# Engineering an antibody Fv against a fungal TUDOR domain protein

The starting design was an antibody Fv, with heavy and light variable domains, modelled against the hypervirulence associated protein TUDOR domain-containing protein from Agaricomycetes. All structures and binding changes were computed, not measured in the laboratory.

Target sequence: MTHYKSGDKVEYRPIGGASDNVAHSTGEIVDVVEEENGEKKYAIKNDNTGKTANYMEMNIVKKI

Starting design: VH: EVQLVQSGAEVKKPGESLKISCKGSGYTFTSYFLGWVRQMPGKGLEWMGIINPKDSLTRYSPSFQGQVTISADKSISTAYLQWSSLKASDTAMYYCARQTSTSVAFAFWGQGTLVTVSS VL: DIVMTQSPDSLAVSLGERATINCKSSQSVLHEVLDKYLLAWYQQKPGQPPKLLIYWASTRESGVPDRFSGSGSGTDFTLTISSLQAEDVAVYYCQQGLDNRWTFGQGTKVEIK

Modelled complex:
């Protein structure tokens, strides 16, 4: 059921709502936290900056 | 020119269903997330939810989860906001809004759809 | 949820004078990867949809006059109208956008004194 898990390498949109025509970024999912409503929040460590921020599934493009 | 054109005003009774629309033009509809915002009479702005029209993935505000359905038909560049059973408290102005290309803010707004729900 | 609290609720300012609106978030709205505050300001005139003025706390949207400026850091943010004009009479809202979840401040009504 879960598409993504800790350790997955992903291509993702750091700016939510950016189109497929905007540069994506890559990173590693380092944590998955379930919100009260059952949605998952993904902590992704960015490959370029080494910094981690939270994203929703709609920000993730695919595993790489 | 980017435009978001919403369906016309609605007068409904409690318990009735409703689906209002927002048609995007002047841009690639599937390339940007589109959100819905409620404004009750005399009140502030409340974000309801957002959709990626490309794949129909949605995220709802906790206050609206289970209360409305957000959907899109990308073949006609149109997003929808839908209630299965309206309440008097659903009386409000409803806006659709599109994000910018560079931020998460909403730079483009529809003209609004006034929904009035009364006995 | 991140609560956005504006002050004051309403403000009366003479034409040509400075208007200052404050917005406080209940927690940081910094996007750690972008190194940007996901904080926006909107103007809404009666009978109109909102209009985006400022994003990333301090960046003016295209076409917004120079008299509008945004500032702040941490959890405290400010919208300043350096010389209020008649067309600036409106309600102003701040908004955060972390985690694909948006919350607005309650709004600040700006009027001509």
């Amino acid at each position: 059921m879960t598409h993504y898990k800790s350790g997955d390498k992903v291509e993702y949109r750091p700016i939510g709502g950016a189109s497929d025509n905007v540069a994506h970024s890559t990173g590693e999912i380092v944590d998955v936290v379930e919100e009260e409503n059952g949605e998952k929040k993904y902590a992704i460590k960015n490959d370029n900056t080494g910094k981690t921020a939270n994203y929703m599934e709609m920000n993730i493009v695919k595993k790489i | 020119e980017v435009q978001l054109v919403q369906s016309g005003a609605e007068v409904k009774k409690p318990g009735e269903s409703l689906k209002i629309s927002c048609k995007g033009s002047g841009y690639t509809f599937t390339s940007y997330f589109l959100g819905w915002v409620r404004q009750m009479p005399g009140k502030g702005l409340e974000w309801m939810g957002i959709i990626n029209p490309k794949d129909s993935l949605t995220r709802y505000s906790p206050s609206f989860q289970g209360q409305v359905t957000i959907s899109a038909d990308k073949s006609i560049s149109t997003a929808y906001l839908q209630w299965s059973s309206l309440k008097a408290s659903d009386t409000a102005m409803y806006y659709c809004a599109r994000q910018t290309s560079t931020s998460v803010a909403f730079a483009f707004w529809g003209q609004g759809t006034l929904v009035t729900v009364s006995s | 949820d991140i609560v956005m609290t504006q002050s004051p609720d309403s403000l009366a300012v003479s034409l040509g004078e400075r208007a200052t609106i404050n917005c406080k978030s209940s927690q940081s709205v910094l996007h750690e990867v972008l190194d940007k505050y996901l904080l926006a300001w909107y103007q809404q005139k009666p009978g109109q949809p909102p209009k985006l003025l400022i994003y990333w706390a301090s960046t003016r949207e295209s076409g917004v006059p120079d008299r509008f400026s945004g500032s702040g850091s941490g959890t405290d943010f400010t919208l300043t109208i350096s010389s209020l004009q008649a067309e600036d009479v409106a309600v102003y809202y701040c908004q955060q956008g972390l985690d694909n979840r948006w919350t607005f401040g309650q709004g600040t009504k700006v009027e001509i004194k």

With each chain numbered sequentially, heavy Phe33, Ile50 and Leu57 gathered around target Met58, while heavy Ser31, Phe33 and Gln99 met the target loop from Gly16 to Ser19. Salt bridges joined heavy Lys54 to target Asp20, heavy Arg59 to target Glu35 and Glu39, and light Arg101 to target Glu35. Light His31 lay against target Tyr55, and light Asn100 hydrogen-bonded to target Asn59. This design was the first reference, the best so far against which a variant was judged.

1. Light Asp99→Glu lengthened a CDR-L3 residue that formed a salt bridge with target Lys41. This variant was predicted to be a stronger binder than the reference, and replaced it. Glu99 kept the bridge and also packed against and hydrogen-bonded to target Asn54. The reach of the extra methylene probably outweighed the cost of approaching the like charge of target Glu35.

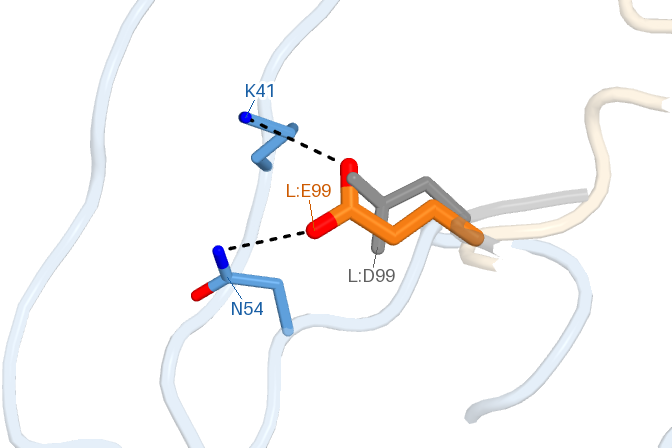
Light Asp99→Glu beside target Lys41 and Asn54, with the old side chain gray, the new one orange and target residues blue. Here and below, any dashes link polar atoms that lie close in one sampled model; only those that persist from model to model count as bonds in the text.

2. Light His31→Glu/Glu99→Asp changed the CDR-L1 histidine that packed against and hydrogen-bonded to target Tyr55, and shortened the residue reaching target Lys41 and Asn54. Following these mutations, the Fv was predicted to bind more weakly. Glu31 kept the hydrogen bond without the packing, and Asp99 lost Asn54. The reversion alone could explain a decline, so the cost of removing the histidine ring remained uncertain.

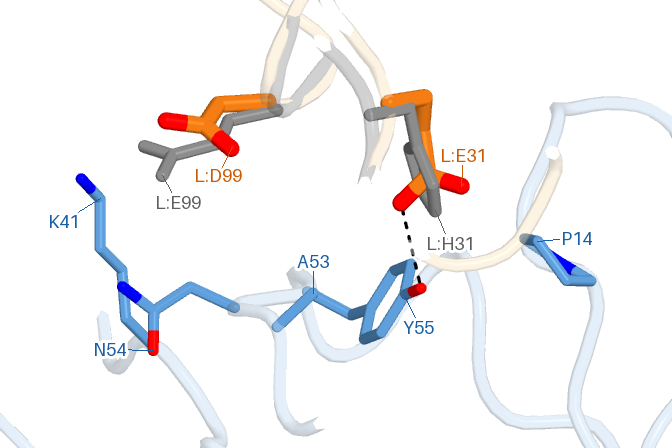
Light His31→Glu/Glu99→Asp with target Pro14, Lys41, Ala53, Asn54 and Tyr55.

3. Heavy Gln99→Thr/light Glu99→Asp paired the same reversion with a mutation in CDR-H3, where the glutamine only grazed target Gly16 and Gly17 in the reference. The pair amounted to a downgrade in predicted binding. Heavy Thr99 packed against Gly17 and hydrogen-bonded to its backbone, but any benefit apparently failed to offset the lost contact with target Asn54 and other losses across the interface.

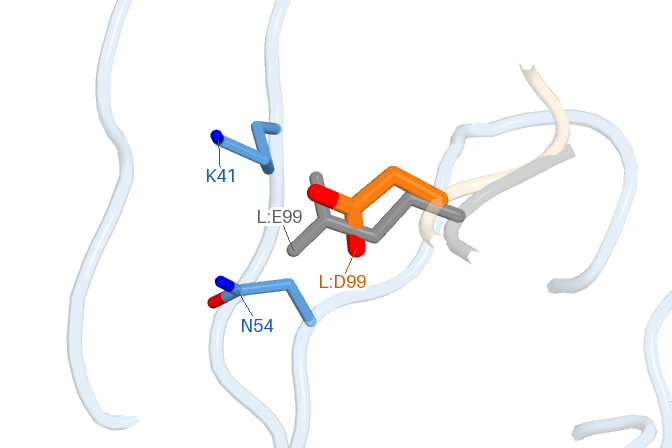
Light Glu99→Asp with target Lys41 and Asn54.

4. Heavy Arg59→Ile replaced the CDR-H2 arginine that bridged target Glu35 and Glu39 and rested against target Met56. With this mutation, computed binding came out weaker than for the reference. Ile59 touched target Met56 and Met58, and light Arg101 picked up a bridge to Glu39. Hydrophobic contact seemed a poor exchange for a positive charge beside this acidic patch.

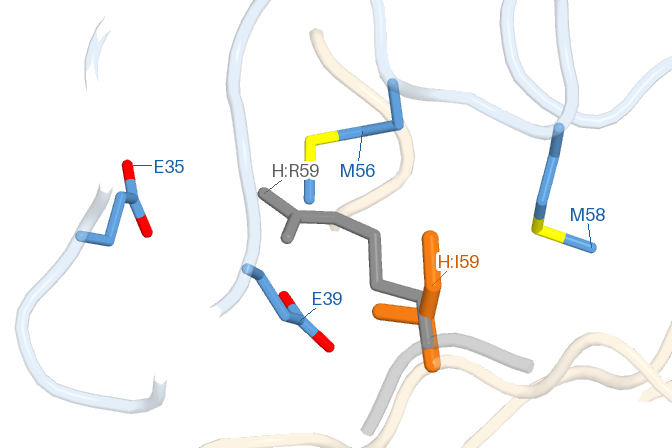
Heavy Arg59→Ile with target Glu35, Glu39, Met56 and Met58.

5. Heavy Ile50→Leu/Ser101→Ile altered a CDR-H2 residue lying against target Met58 and a CDR-H3 residue that brushed target Asn21 and Val22. The variant was modelled as a weaker binder than the reference. Leu50 still met Met58 and Ile101 packed against Val22, but heavy Phe33 lost target Gly16. The altered shapes may have disturbed neighbouring packing, although neither mutation could be blamed separately.

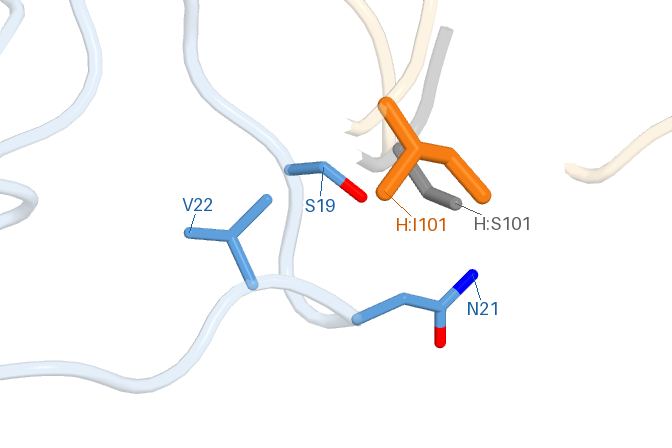
Heavy Ser101→Ile with target Ser19, Asn21 and Val22.

6. Heavy Val104→Pro changed a CDR-H3 residue in marginal contact with target Ile15. Following the mutation, the Fv was expected to bind about as strongly as before, and the reference was retained. Proline made similarly little contact, suggesting that this peripheral site tolerated a constrained backbone without profiting from it.

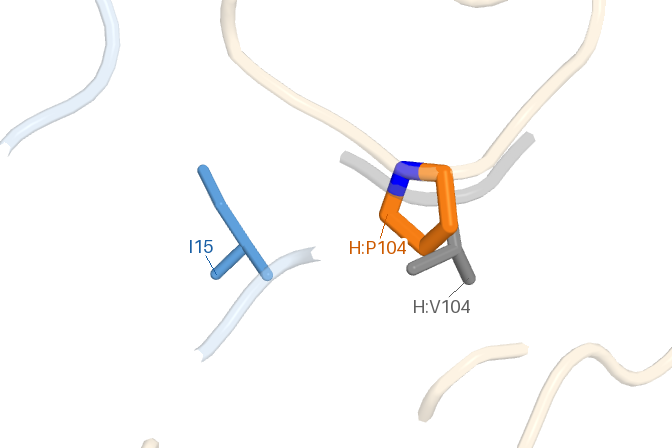
Heavy Val104→Pro beside target Ile15.

7. Heavy Tyr32→Arg/Arg59→Asn replaced a CDR-H1 tyrosine that skimmed target Ala18, Ser19 and Asn21, along with the arginine bridging target Glu35 and Glu39. Together they were a predicted downgrade to binding. Neither new residue made more than glancing contact. The missing salt bridges were the likely cause, and an arginine beside the target's glycine-rich loop did not replace them.

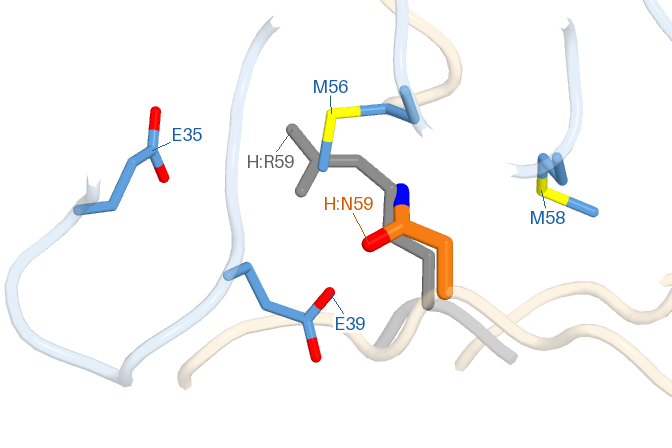
Heavy Arg59→Asn with target Glu35, Glu39, Met56 and Met58.

8. Heavy Arg59→Val/light Asn100→His changed that bridging arginine and a CDR-L3 asparagine touching target Met56, Met58 and Asn59. With both mutations, modelled binding came out weaker than for the reference. Val59 met both methionines but could form no salt bridges, while His100 kept Met58 and Asn59 and lost Met56. Light His31 also lost its hydrogen bond to target Tyr55. Removing the charge probably contributed, as it had with isoleucine.

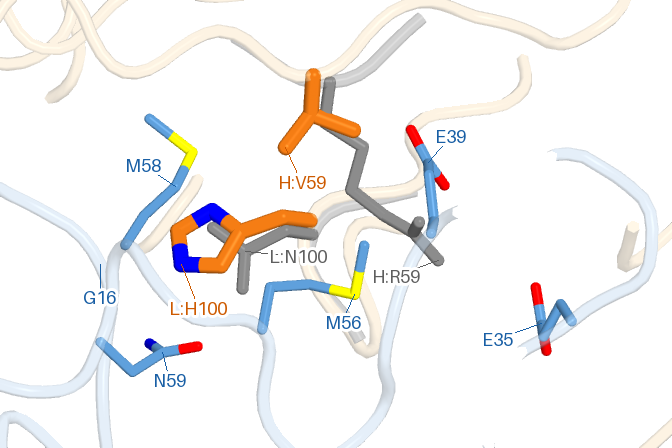
Heavy Arg59→Val/light Asn100→His with target Glu35, Glu39, Met56, Met58 and Asn59.

9. Heavy Thr58→Arg placed a positive charge at a CDR-H2 position that scarcely reached target Glu39. It proved neutral for predicted binding and was not carried forward. Arg58 only brushed target Glu39 and Met58, forming no salt bridge. Being near the acidic patch was apparently insufficient without the geometry to pair with it.

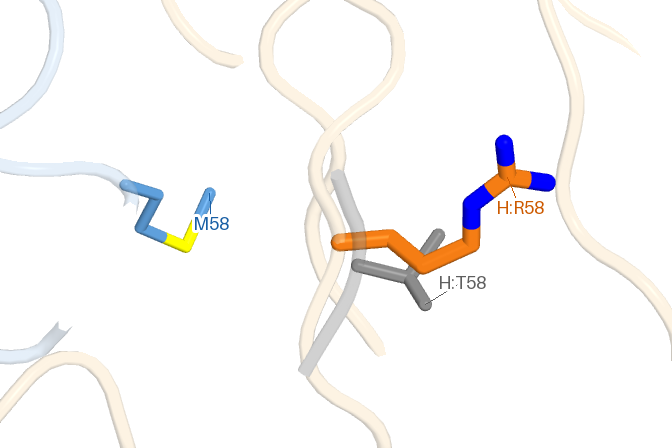
Heavy Thr58→Arg beside target Met58.

10. Light Val33→Glu introduced a carboxylate in CDR-L1, where valine had rested against target Asn46 and Lys51. With this mutation, computed binding came out stronger, and the variant became the reference. Glu33 hydrogen-bonded to target Tyr12, Asn46 and Tyr55 and packed against Tyr12 and Asn46. These hydroxyl and amide groups probably favored a longer side chain that could accept hydrogen bonds, as valine could not.

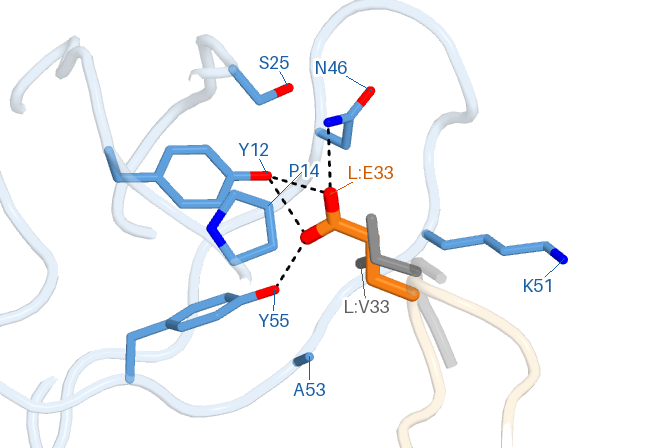
Light Val33→Glu with target residues including Tyr12, Asn46, Lys51 and Tyr55.

11. Heavy Arg59→Tyr/light Leu34→Val exchanged the arginine at target Glu35 and Glu39 and shortened a CDR-L1 leucine lying against target Pro14 and Ile15. This variant was predicted to be a weaker binder than the reference. Val34 kept the leucine's partners, while Tyr59 hydrogen-bonded to Glu35 and lay against target Glu39 and Met56. Despite contacts gained elsewhere, a neutral donor seemed unable to replace arginine, though the valine's share was not isolated.

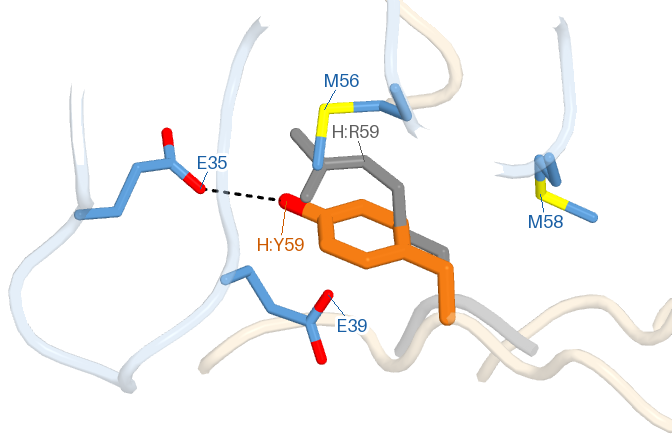
Heavy Arg59→Tyr with target Glu35, Glu39, Met56 and Met58.

12. Heavy Thr28→Ser removed a methyl group from a CDR-H1 residue with no consistent target contact. Afterwards the Fv was predicted to bind about as strongly as before, so threonine stayed. Serine also remained clear of the target, which probably explained the indifference.

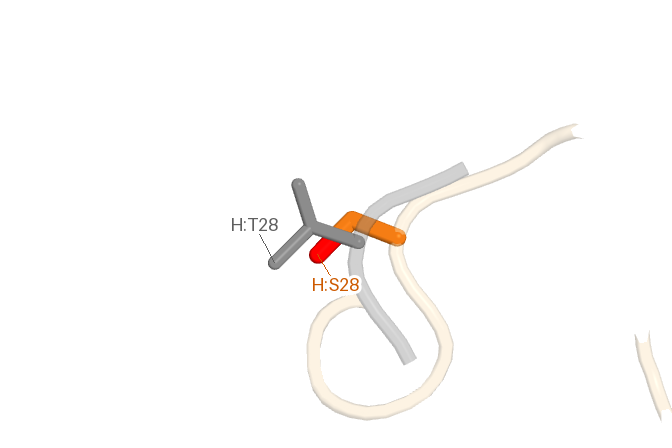
Heavy Thr28→Ser, with no target residue close enough to be drawn.

13. Heavy Phe33→Asn removed a CDR-H1 ring that lay against target Gly16, Gly17 and Met58. The mutation was neutral for modelled binding and was not adopted. Asn33 kept only Gly17, and heavy Ser31 lost its packing against target Ser19. The contacts did not explain why these losses cost so little.

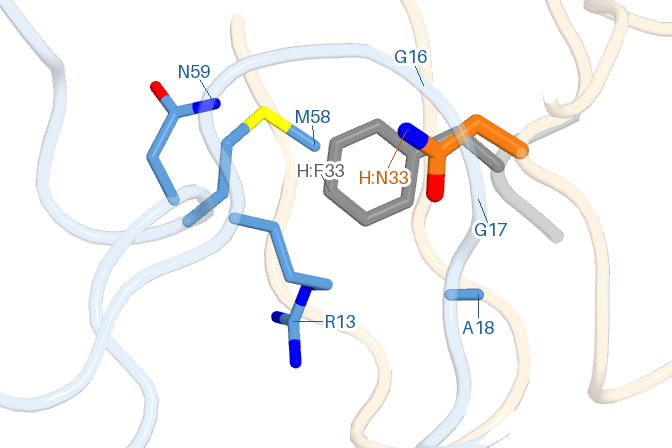
Heavy Phe33→Asn with target Arg13, Gly16, Gly17, Ala18, Met58 and Asn59.

14. Heavy Asp55→Asn/light Leu38→Val changed residues in CDR-H2 and CDR-L1, neither in lasting contact with the target. With this pair, predicted binding came out stronger than for the reference, and both were carried forward. Neither new residue engaged the target, but heavy Asn52 now packed against target Met58 and hydrogen-bonded to its backbone, and heavy Tyr32 took over target Gly17 from heavy Phe33. An indirect adjustment of the loops was plausible, although neither mutation could be credited alone.

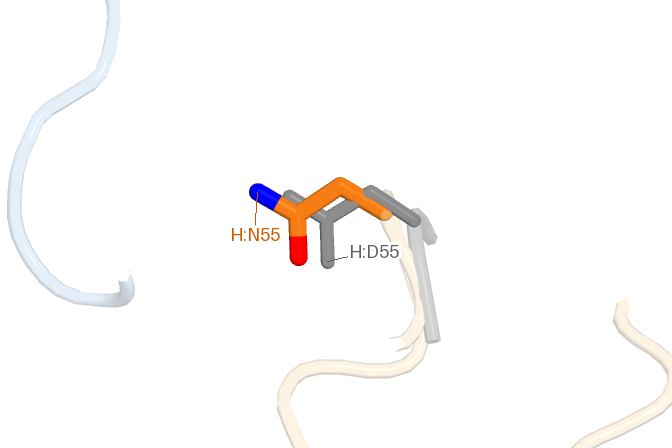
Heavy Asp55→Asn, with no target residue near enough to appear.

15. Heavy Phe33→Thr/Arg59→Ser replaced the ring touching target Gly16, Met58 and Asn59 and the arginine bridging target Glu35 and Glu39. The variant was predicted to be a far weaker binder than the reference. Thr33 hydrogen-bonded to the backbone of target Ala18 and Ser59 to Glu39, but the arginine's bridges, the ring's packing and the hold of heavy Asn52 on Met58 disappeared. Weakening the acidic patch and Met58 contacts together may have explained the size of the drop.

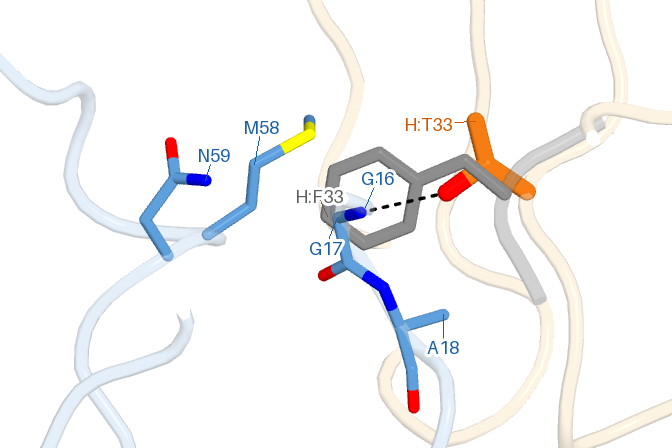
Heavy Phe33→Thr with target Gly16, Gly17, Ala18, Met58 and Asn59.

The best design overall was variant 14, which carried heavy Asp55→Asn and light Val33→Glu/Leu38→Val/Asp99→Glu. It was predicted to bind far more strongly than the starting design, and its interface was modelled with confidence.

Final design: VH: EVQLVQSGAEVKKPGESLKISCKGSGYTFTSYFLGWVRQMPGKGLEWMGIINPKNSLTRYSPSFQGQVTISADKSISTAYLQWSSLKASDTAMYYCARQTSTSVAFAFWGQGTLVTVSS VL: DIVMTQSPDSLAVSLGERATINCKSSQSVLHEELDKYVLAWYQQKPGQPPKLLIYWASTRESGVPDRFSGSGSGTDFTLTISSLQAEDVAVYYCQQGLENRWTFGQGTKVEIK

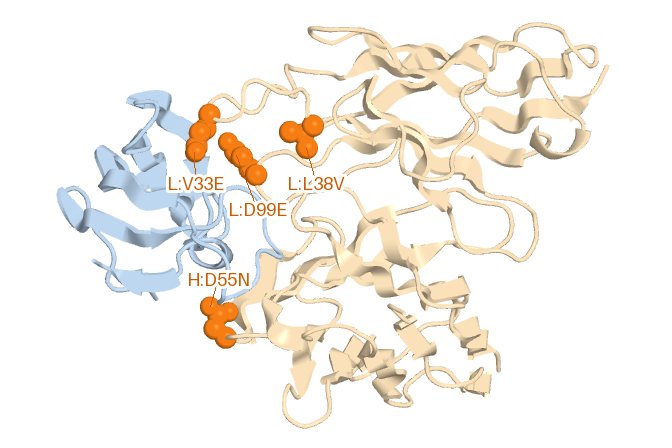
The final complex, with the target pale blue, the Fv pale orange and side chains differing from the start shown as orange spheres.

On the light chain, the predictions favored acidic side chains long enough to reach polar partners: Glu33 for target Tyr12, Asn46 and Tyr55, and Glu99 for target Lys41 and Asn54. The best design also kept light His31 against target Tyr55, Leu34 against target Pro14 and Ile15, Asn100 at target Asn59, and Arg101 paired with target Glu35.

On the heavy chain, they favored Arg59 facing target Glu35 and Glu39. Target Met58 was enclosed by hydrophobic heavy Phe33, Ile50 and Leu57, with heavy Asn52 bonding to its backbone, although asparagine was tolerated in place of Phe33. Heavy Asn55 and light Val38 were favored as a pair, while mutations at heavy positions 28, 58 and 104 made little difference. The changes to avoid were shortening light Glu99 and replacing heavy Arg59: every variant that did either, whatever else it carried, was predicted to bind more weakly.